User: The target is the bacterial DNA-binding protein Dps.

Target sequence: MSDAVTQSLRQVVADTYALIGQTHVCHWNVRGPSFFSLHTAFEEQYTELFLAVDEIAERIRAKGALAPGGLSNLAKMAGIDEIAEDASAKDMVAHLVKSNEKLLDDLKVARDKAGEAGDSESEDIMIARIQVHEKTVWMLKSYLE

Starting minibinder sequence: EEDPDVDWARGLARYAEALIRQSRYPEERRAEREALSYAQQYLRSPPEERRRYFVLFFRAMRRSLDVILEERRR

In silico complex, binder last:
Amino acid sequence: MSDAVTQSLRQVVADTYALIGQTHVCHWNVRGPSFFSLHTAFEEQYTELFLAVDEIAERIRAKGALAPGGLSNLAKMAGIDEIAEDASAKDMVAHLVKSNEKLLDDLKVARDKAGEAGDSESEDIMIARIQVHEKTVWMLKSYLE
Amino acid sequence: EEDPDVDWARGLARYAEALIRQSRYPEERRAEREALSYAQQYLRSPPEERRRYFVLFFRAMRRSLDVILEERRR
């Protein structure tokens, strides 16, 4: 078992992987007049998320713990609800806003725990991810306006 | 009524303007200025010509993000 910082990083990995899956499915299934714009935005997002989850998992390994894995296990860990395959474009965006906001909550917990433990390297990664997801939320919300 | 991408492009332009004002690095700012230009070009272009400007916008924003993340590693 691992310390509180490592456990919070593991939670972020599971959430990020779930968000990768949701964003990827939205990229495949989006329909309507915003197809090209949303298709592109979702691709840029899930590809960036994939690189990010690798960085966080490698930080967990650097701390001497194992990264979480297994699709079933990651799904059980994740705090992010699944999106319907047939969701409308607007509903996809609204759902992804909520998913990004949930991940932001877990990122902030991880940032705070790393800061309390003096783990500056983990804290810095969490701060960077918070900034990315805040920008993503702003960008997606502007679609819903 | 309006095309939702027209409204979205207006919102994305305002977002890019805010990022330019907050940018810390020259190459970050350059990419954000390019993104702003692409959002504005979307708004000024006829429907049959403007699709590509969203692609260019998101690629420019990704380049800005890459600069920020690379500079934090130094």

Advisor: All structures and binding changes discussed here are computed predictions, not measurements.

User: Would mutating the binder's Ile68 to Glu likely compromise its hold on the target?

Advisor: Unlikely; the hold is predicted to tighten. Ile68, on helix 3, only grazes target Lys135, whereas Glu forms a salt bridge with it, which probably explains the gain. This candidate becomes the template, the best design so far and the base for further mutations.

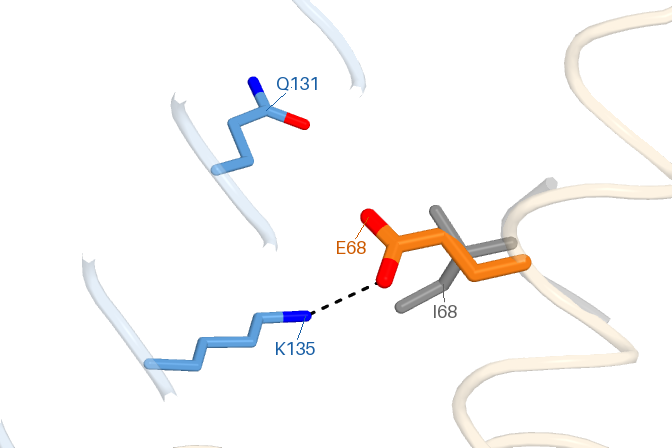
Ile68 to Glu beside target Gln131 and Lys135, with the old side chain gray, the new one orange and target residues blue. The close-ups each come from a single predicted structure, whose polar contacts are dashed; the discussion ignores those that don't recur across predictions.

User: Will Asp5 to Leu let the binder engage the target more strongly?

Advisor: No, less strongly, by prediction. Asp5, on helix 1, hydrogen bonds to target Ser34 and Ser37. Leucine's side chain cannot make those bonds, a plausible cause, though this candidate has no reliable modelled structure. The template keeps Asp5.

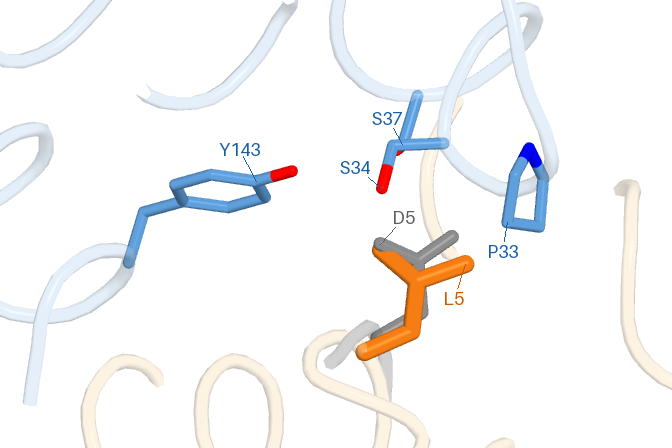
Asp5 to Leu near target Pro33, Ser34 and Ser37.

User: True or false: Tyr15 to Met strengthens binding to the target.

Advisor: True, predicted binding improves greatly. Both side chains reach from helix 1 to target Lys135, Trp138 and Met139, but with Met, binder Ala18 also meets Trp138. The slimmer, flexible side chain may let the helix settle against this largely nonpolar patch. Met15 joins the template.

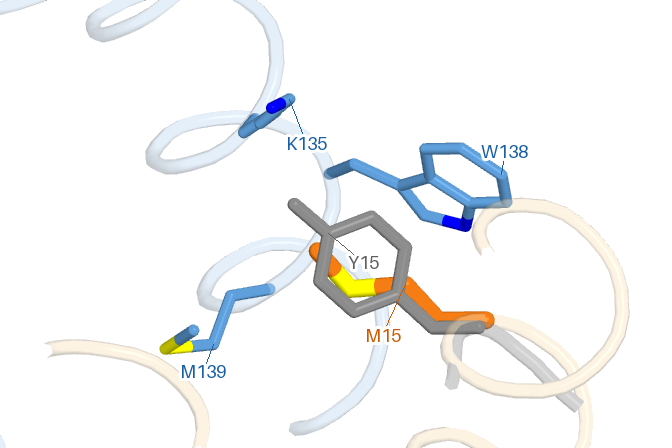
Tyr15 to Met with target Lys135, Trp138 and Met139.

User: Would Phe58 to Met, Glu68 to Ile and Arg72 to Ala together likely compromise the hold?

Advisor: Unlikely; a tighter hold is predicted. On helix 3, Met58 keeps target Ala41 and Met139 while trading Thr40 for Glu44. The restored Ile68 rests on target Ala128, and binder Glu32 takes over the salt bridge to target Lys135. Ala72 gives up arginine's bridge to target Asp124. No single mutation can be credited, and all three enter the template.

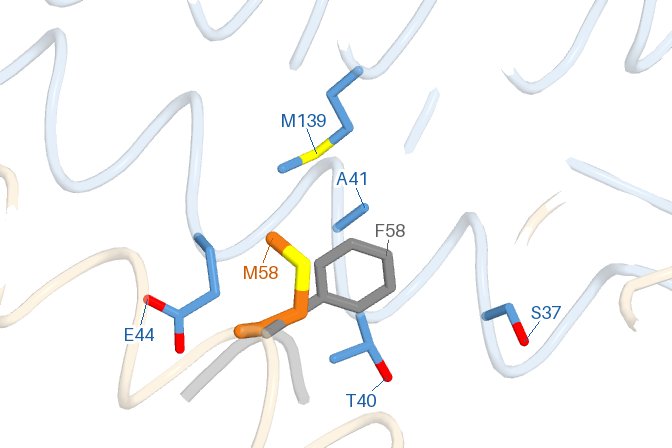
Phe58 to Met among target Thr40, Ala41, Glu44 and Met139.

User: Will Leu19 to Val let the binder engage more strongly?

Advisor: No, it is expected to bind about as strongly. Leu19, on helix 1, lies against target Lys135 and Trp138, and the shorter Val reaches only Lys135. New contacts from binder Ser64 and Leu65 to that lysine may compensate. The template retains Leu19.

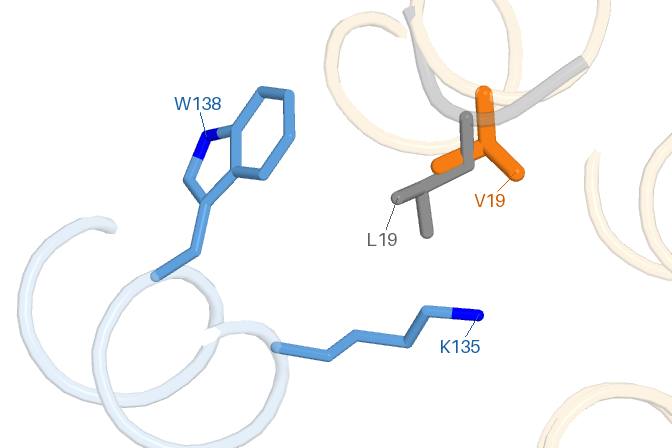
Leu19 to Val beside target Lys135 and Trp138.

User: True or false: combining Leu19 to Val, Arg51 to Glu and Phe54 to Gly strengthens binding.

Advisor: False; predicted binding gets much weaker, and the template stands. Position 51 still meets target Phe36, but Gly54 loses nearly all of phenylalanine's packing against target Ser37 and Thr40, and glycine tends to destabilize helices. Val19 alone changes little, so suspicion falls on the two helix 3 mutations.

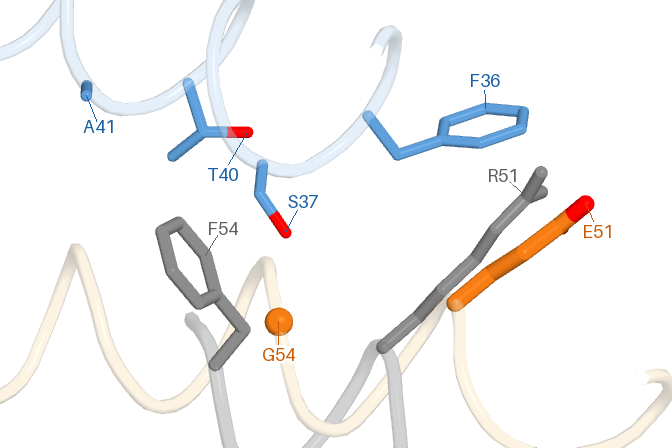
Phe54 to Gly and Arg51 to Glu with target Phe36, Ser37 and Thr40.

User: Would Trp8 to Tyr likely compromise the hold?

Advisor: Yes, severely, according to the prediction. Trp8, on helix 1, nestles among target Ser37, Leu38, Met139, Ser142 and Tyr143, hydrogen bonding to Ser142 and the Met139 backbone. Tyrosine's placement is uncertain, but its single ring probably cannot fill the space as the larger indole does. Trp8 stays.

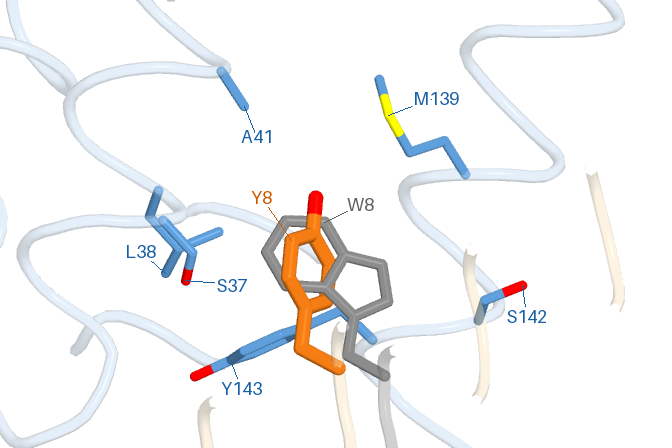
Trp8 to Tyr amid target Ser37, Leu38, Met139, Ser142 and Tyr143.

User: Will Met15 to Pro, Leu19 to Glu and Glu32 to Leu let the binder engage more strongly?

Advisor: No, far less strongly in the prediction. Pro15 keeps target Trp138 but loses Met139, and proline may distort helix 1. Glu19 trades leucine's packing for a salt bridge to target Lys135, while Leu32, on helix 2, forfeits the existing bridge. These effects cannot be separated, and none of the mutations is kept.

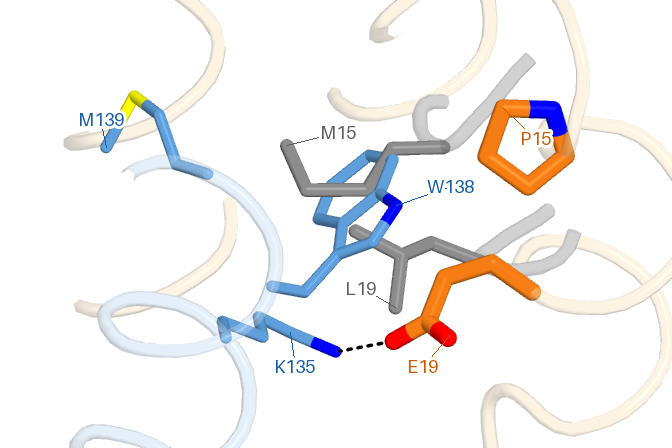
Met15 to Pro and Leu19 to Glu with target Lys135, Trp138 and Met139.

User: True or false: Leu12 to Tyr, Phe54 to Leu and Val55 to His together strengthen binding.

Advisor: False; computed binding falls sharply. In the template, Leu12 touches target Met139, Phe54 covers target Ser37 and Thr40, and Val55 meets target Phe36. Reshaping these nonpolar contacts together may spoil the fit, but there is no dependable structure to show how. The template is unchanged.

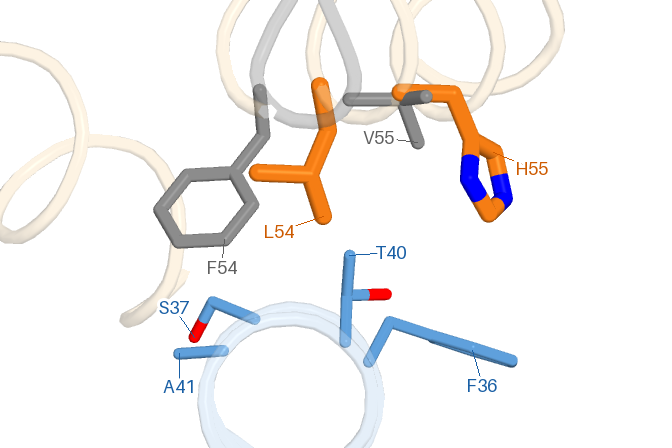
Phe54 to Leu and Val55 to His near target Phe36, Ser37 and Thr40.

User: Would Asp7 to Lys likely compromise the hold?

Advisor: Unlikely; the modelled hold tightens. Asp7, on helix 1, has no lasting target contact, while the longer Lys hydrogen bonds to the backbone of target Glu145. A positive charge probably also suits this acidic end of the chain. Binder Trp8 loses its bond to target Ser142, apparently an affordable cost. Lys7 enters the template.

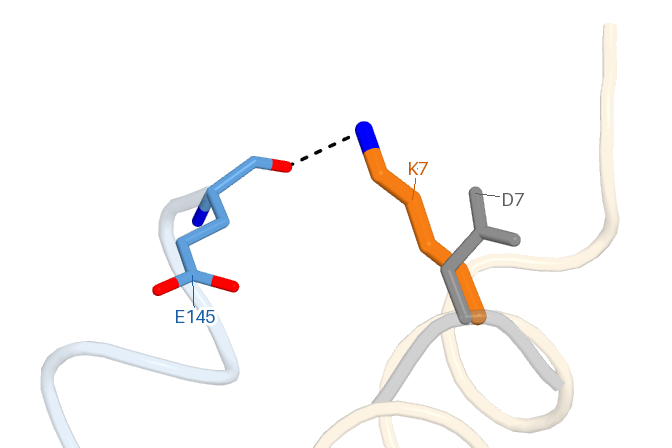
Asp7 to Lys beside target Glu145.

User: Will Arg14 to Leu, Arg51 to Leu and Leu69 to Phe let the binder engage more strongly?

Advisor: No, it is predicted to bind much less strongly. Position 14 stays off the target, and position 51 still touches target Phe36. On helix 3, Phe69 leaves target Val132 for Ala52, Glu55, Ile125 and Arg129, while binder Val55 loses target Phe36. These contacts do not clearly explain so large a drop. The template stands.

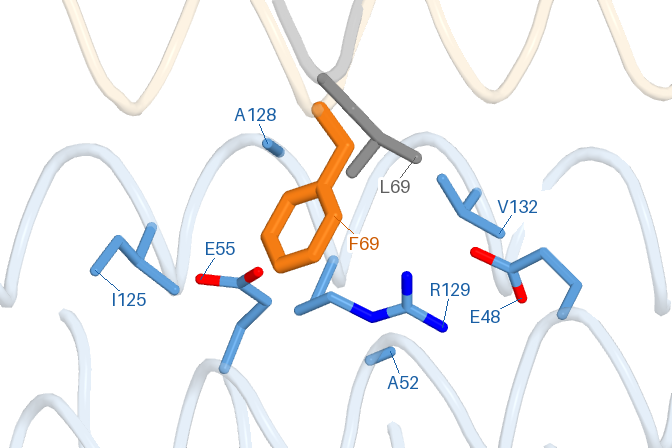
Leu69 to Phe among target Ala52, Glu55, Ile125, Arg129 and Val132.

User: True or false: Arg51 to Ser strengthens binding.

Advisor: False; predicted binding gets weaker. Both residues touch target Phe36, but arginine's long, positively charged side chain may suit the aromatic ring better. Binder Ser64 also loses its hydrogen bond to target Lys135. Arg51 stays.

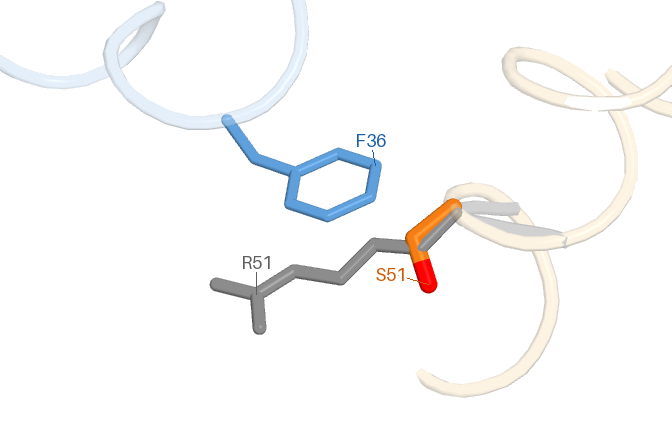
Arg51 to Ser next to target Phe36.

User: Would Arg73 to Lys likely compromise the hold?

Advisor: Unlikely; the hold is expected to stay about the same. Arg73, at the end of helix 3, forms a salt bridge with target Glu55, which Lys only brushes. That peripheral bridge seems to add little. The template keeps Arg73.

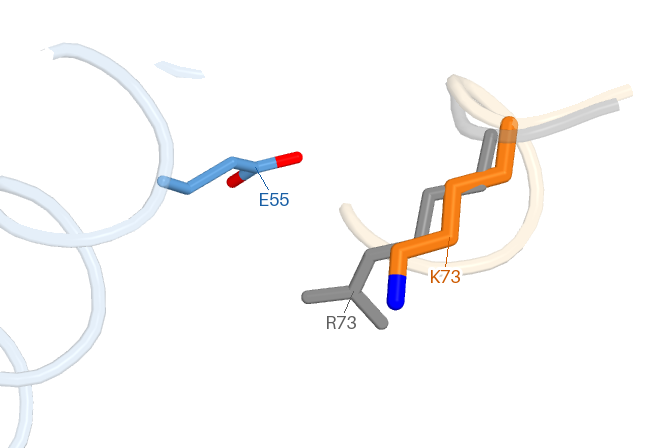
Arg73 to Lys next to target Glu55.

User: Will Phe57 to Leu let the binder engage more strongly?

Advisor: No, about as strongly, by prediction. Phe57, on helix 3, only skims target Met139, and Leu makes no consistent contact, so there is probably little to lose. The mutation is not carried forward.

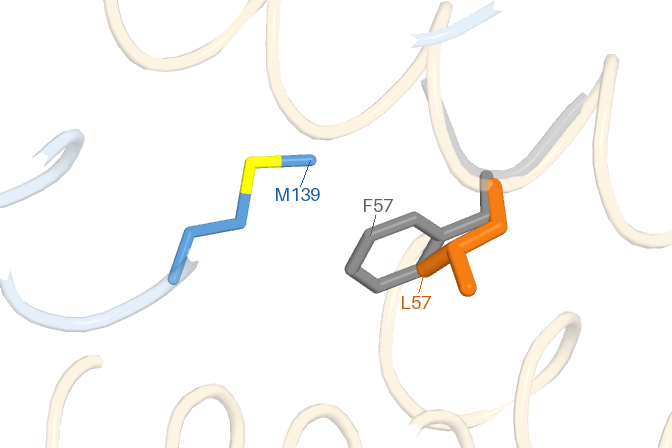
Phe57 to Leu near target Met139.

User: True or false: Asp5 to Arg, Val55 to Pro and Leu65 to Phe together strengthen binding.

Advisor: False; modelled binding weakens. Arg5 exchanges the hydrogen bonds to target Ser34 and Ser37 for one to the target's Pro33 backbone. Pro55 adds target Thr40 to its contacts, and Phe65 adds target Lys135. The lost serine bonds, or strain from proline in helix 3, may outweigh that extra packing. The template stays as it is.

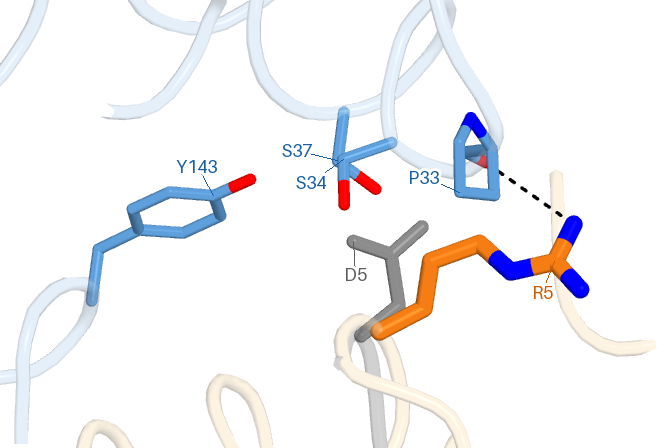
Asp5 to Arg with target Pro33, Ser34 and Ser37.

User: Would Phe54 to Thr likely compromise the hold?

Advisor: Yes, a large loss is predicted. Phe54 spans target Ser37, Thr40 and Ala41, whereas Thr misses Ser37. Binder Met15 also loses target Met139, and binder Glu28 loses its bridge to target Lys135. The broad ring may help seat the whole interface, and it remains in the template.

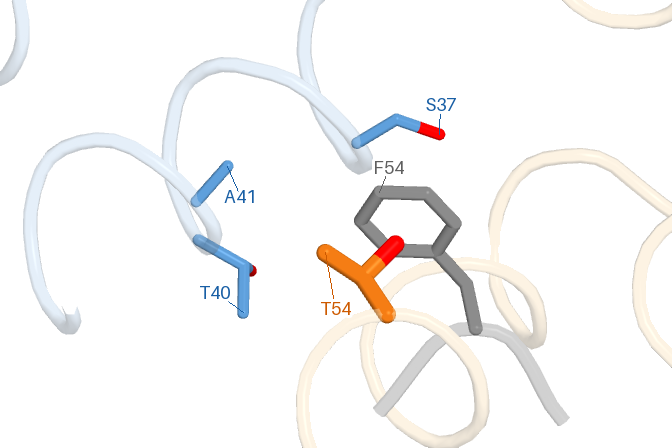
Phe54 to Thr beside target Ser37, Thr40 and Ala41.

User: Will Ala72 to Asp let the binder engage more strongly?

Advisor: No, far less strongly, as computed. Ala72 lightly touches target Asp124 and Ala128. Asp gains a hydrogen bond to target Gln131, but binder Glu28 and Glu32 both lose their bridges to target Lys135. Repulsion from Asp124 may shift the binder, consistent with Arg and Ala being tolerated here. Ala72 stays.

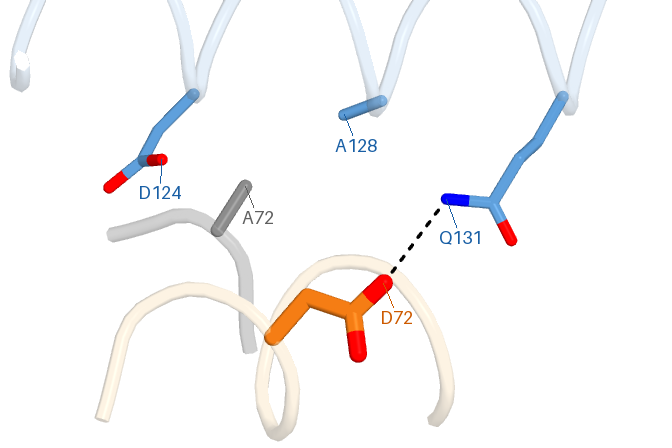
Ala72 to Asp with target Asp124, Ala128 and Gln131.

User: True or false: Trp8 to Leu strengthens binding.

Advisor: False; predicted binding gets far weaker. Leu cannot be placed with confidence, but it lacks both the indole's broad surface and its hydrogen bond donor for the target's Met139 backbone. Together with the Tyr result, this suggests that being merely aromatic or hydrophobic is not enough. The template keeps Trp8.

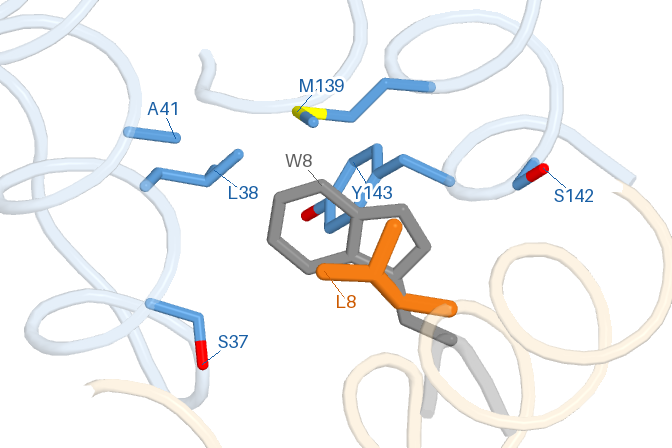
Trp8 to Leu amid target Ser37, Leu38, Met139, Ser142 and Tyr143.

User: Would Leu65 to Val likely compromise the hold?

Advisor: Unlikely; the predicted hold is essentially unchanged. Val preserves leucine's contact from helix 3 to target Val132 and also touches target Glu48, so a smaller nonpolar residue seems sufficient. The template retains Leu65.

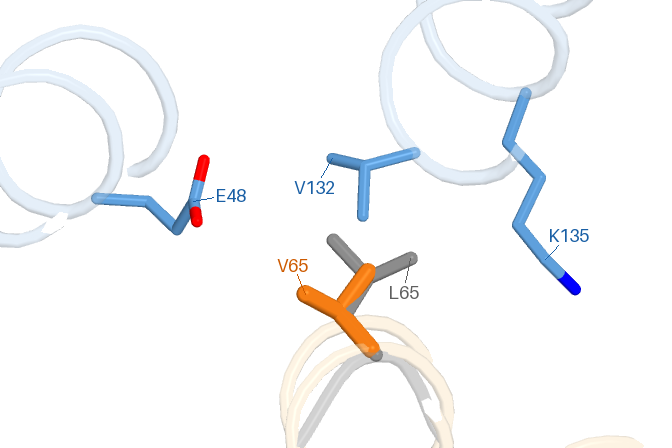
Leu65 to Val near target Glu48, Val132 and Lys135.

User: Which candidate is best overall?

Advisor: The template carrying Asp7 to Lys, Tyr15 to Met, Phe58 to Met and Arg72 to Ala. It is predicted to bind far better than the starting design, and its interface is modelled with confidence.

Final sequence: EEDPDVKWARGLARMAEALIRQSRYPEERRAEREALSYAQQYLRSPPEERRRYFVLFMRAMRRSLDVILEEARR

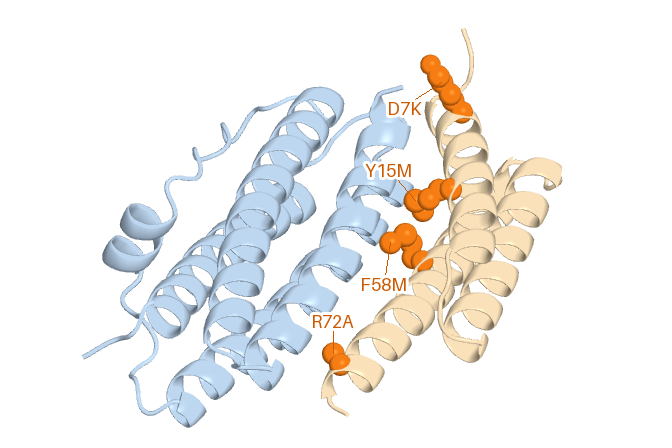
The final complex, with the target pale blue, the binder pale orange and side chains that differ from the start as orange spheres.

User: What does this target want from a binder?

Advisor: The predictions favor two large aromatic anchors: binder Trp8 among target Leu38, Met139 and Tyr143, and binder Phe54 across target Ser37, Thr40 and Ala41. At binder position 15, flexible Met is strongly preferred to Tyr against target Trp138 and Met139. Binder Met58 and Ala72 are supported only as part of a combination.

Around this core, they favor binder Asp5 bonding to target Ser34 and Ser37, binder Lys7 reaching target Glu145, binder Arg51 against target Phe36, and acidic partners for target Lys135. Binder positions 19, 57, 65 and 73 tolerate the conservative mutations tried.

They argue against shrinking either anchor, placing a negative charge near target Asp124 and, less certainly, putting proline in the contacting helices. An added contact does not by itself mean better predicted binding, especially when existing ones are lost.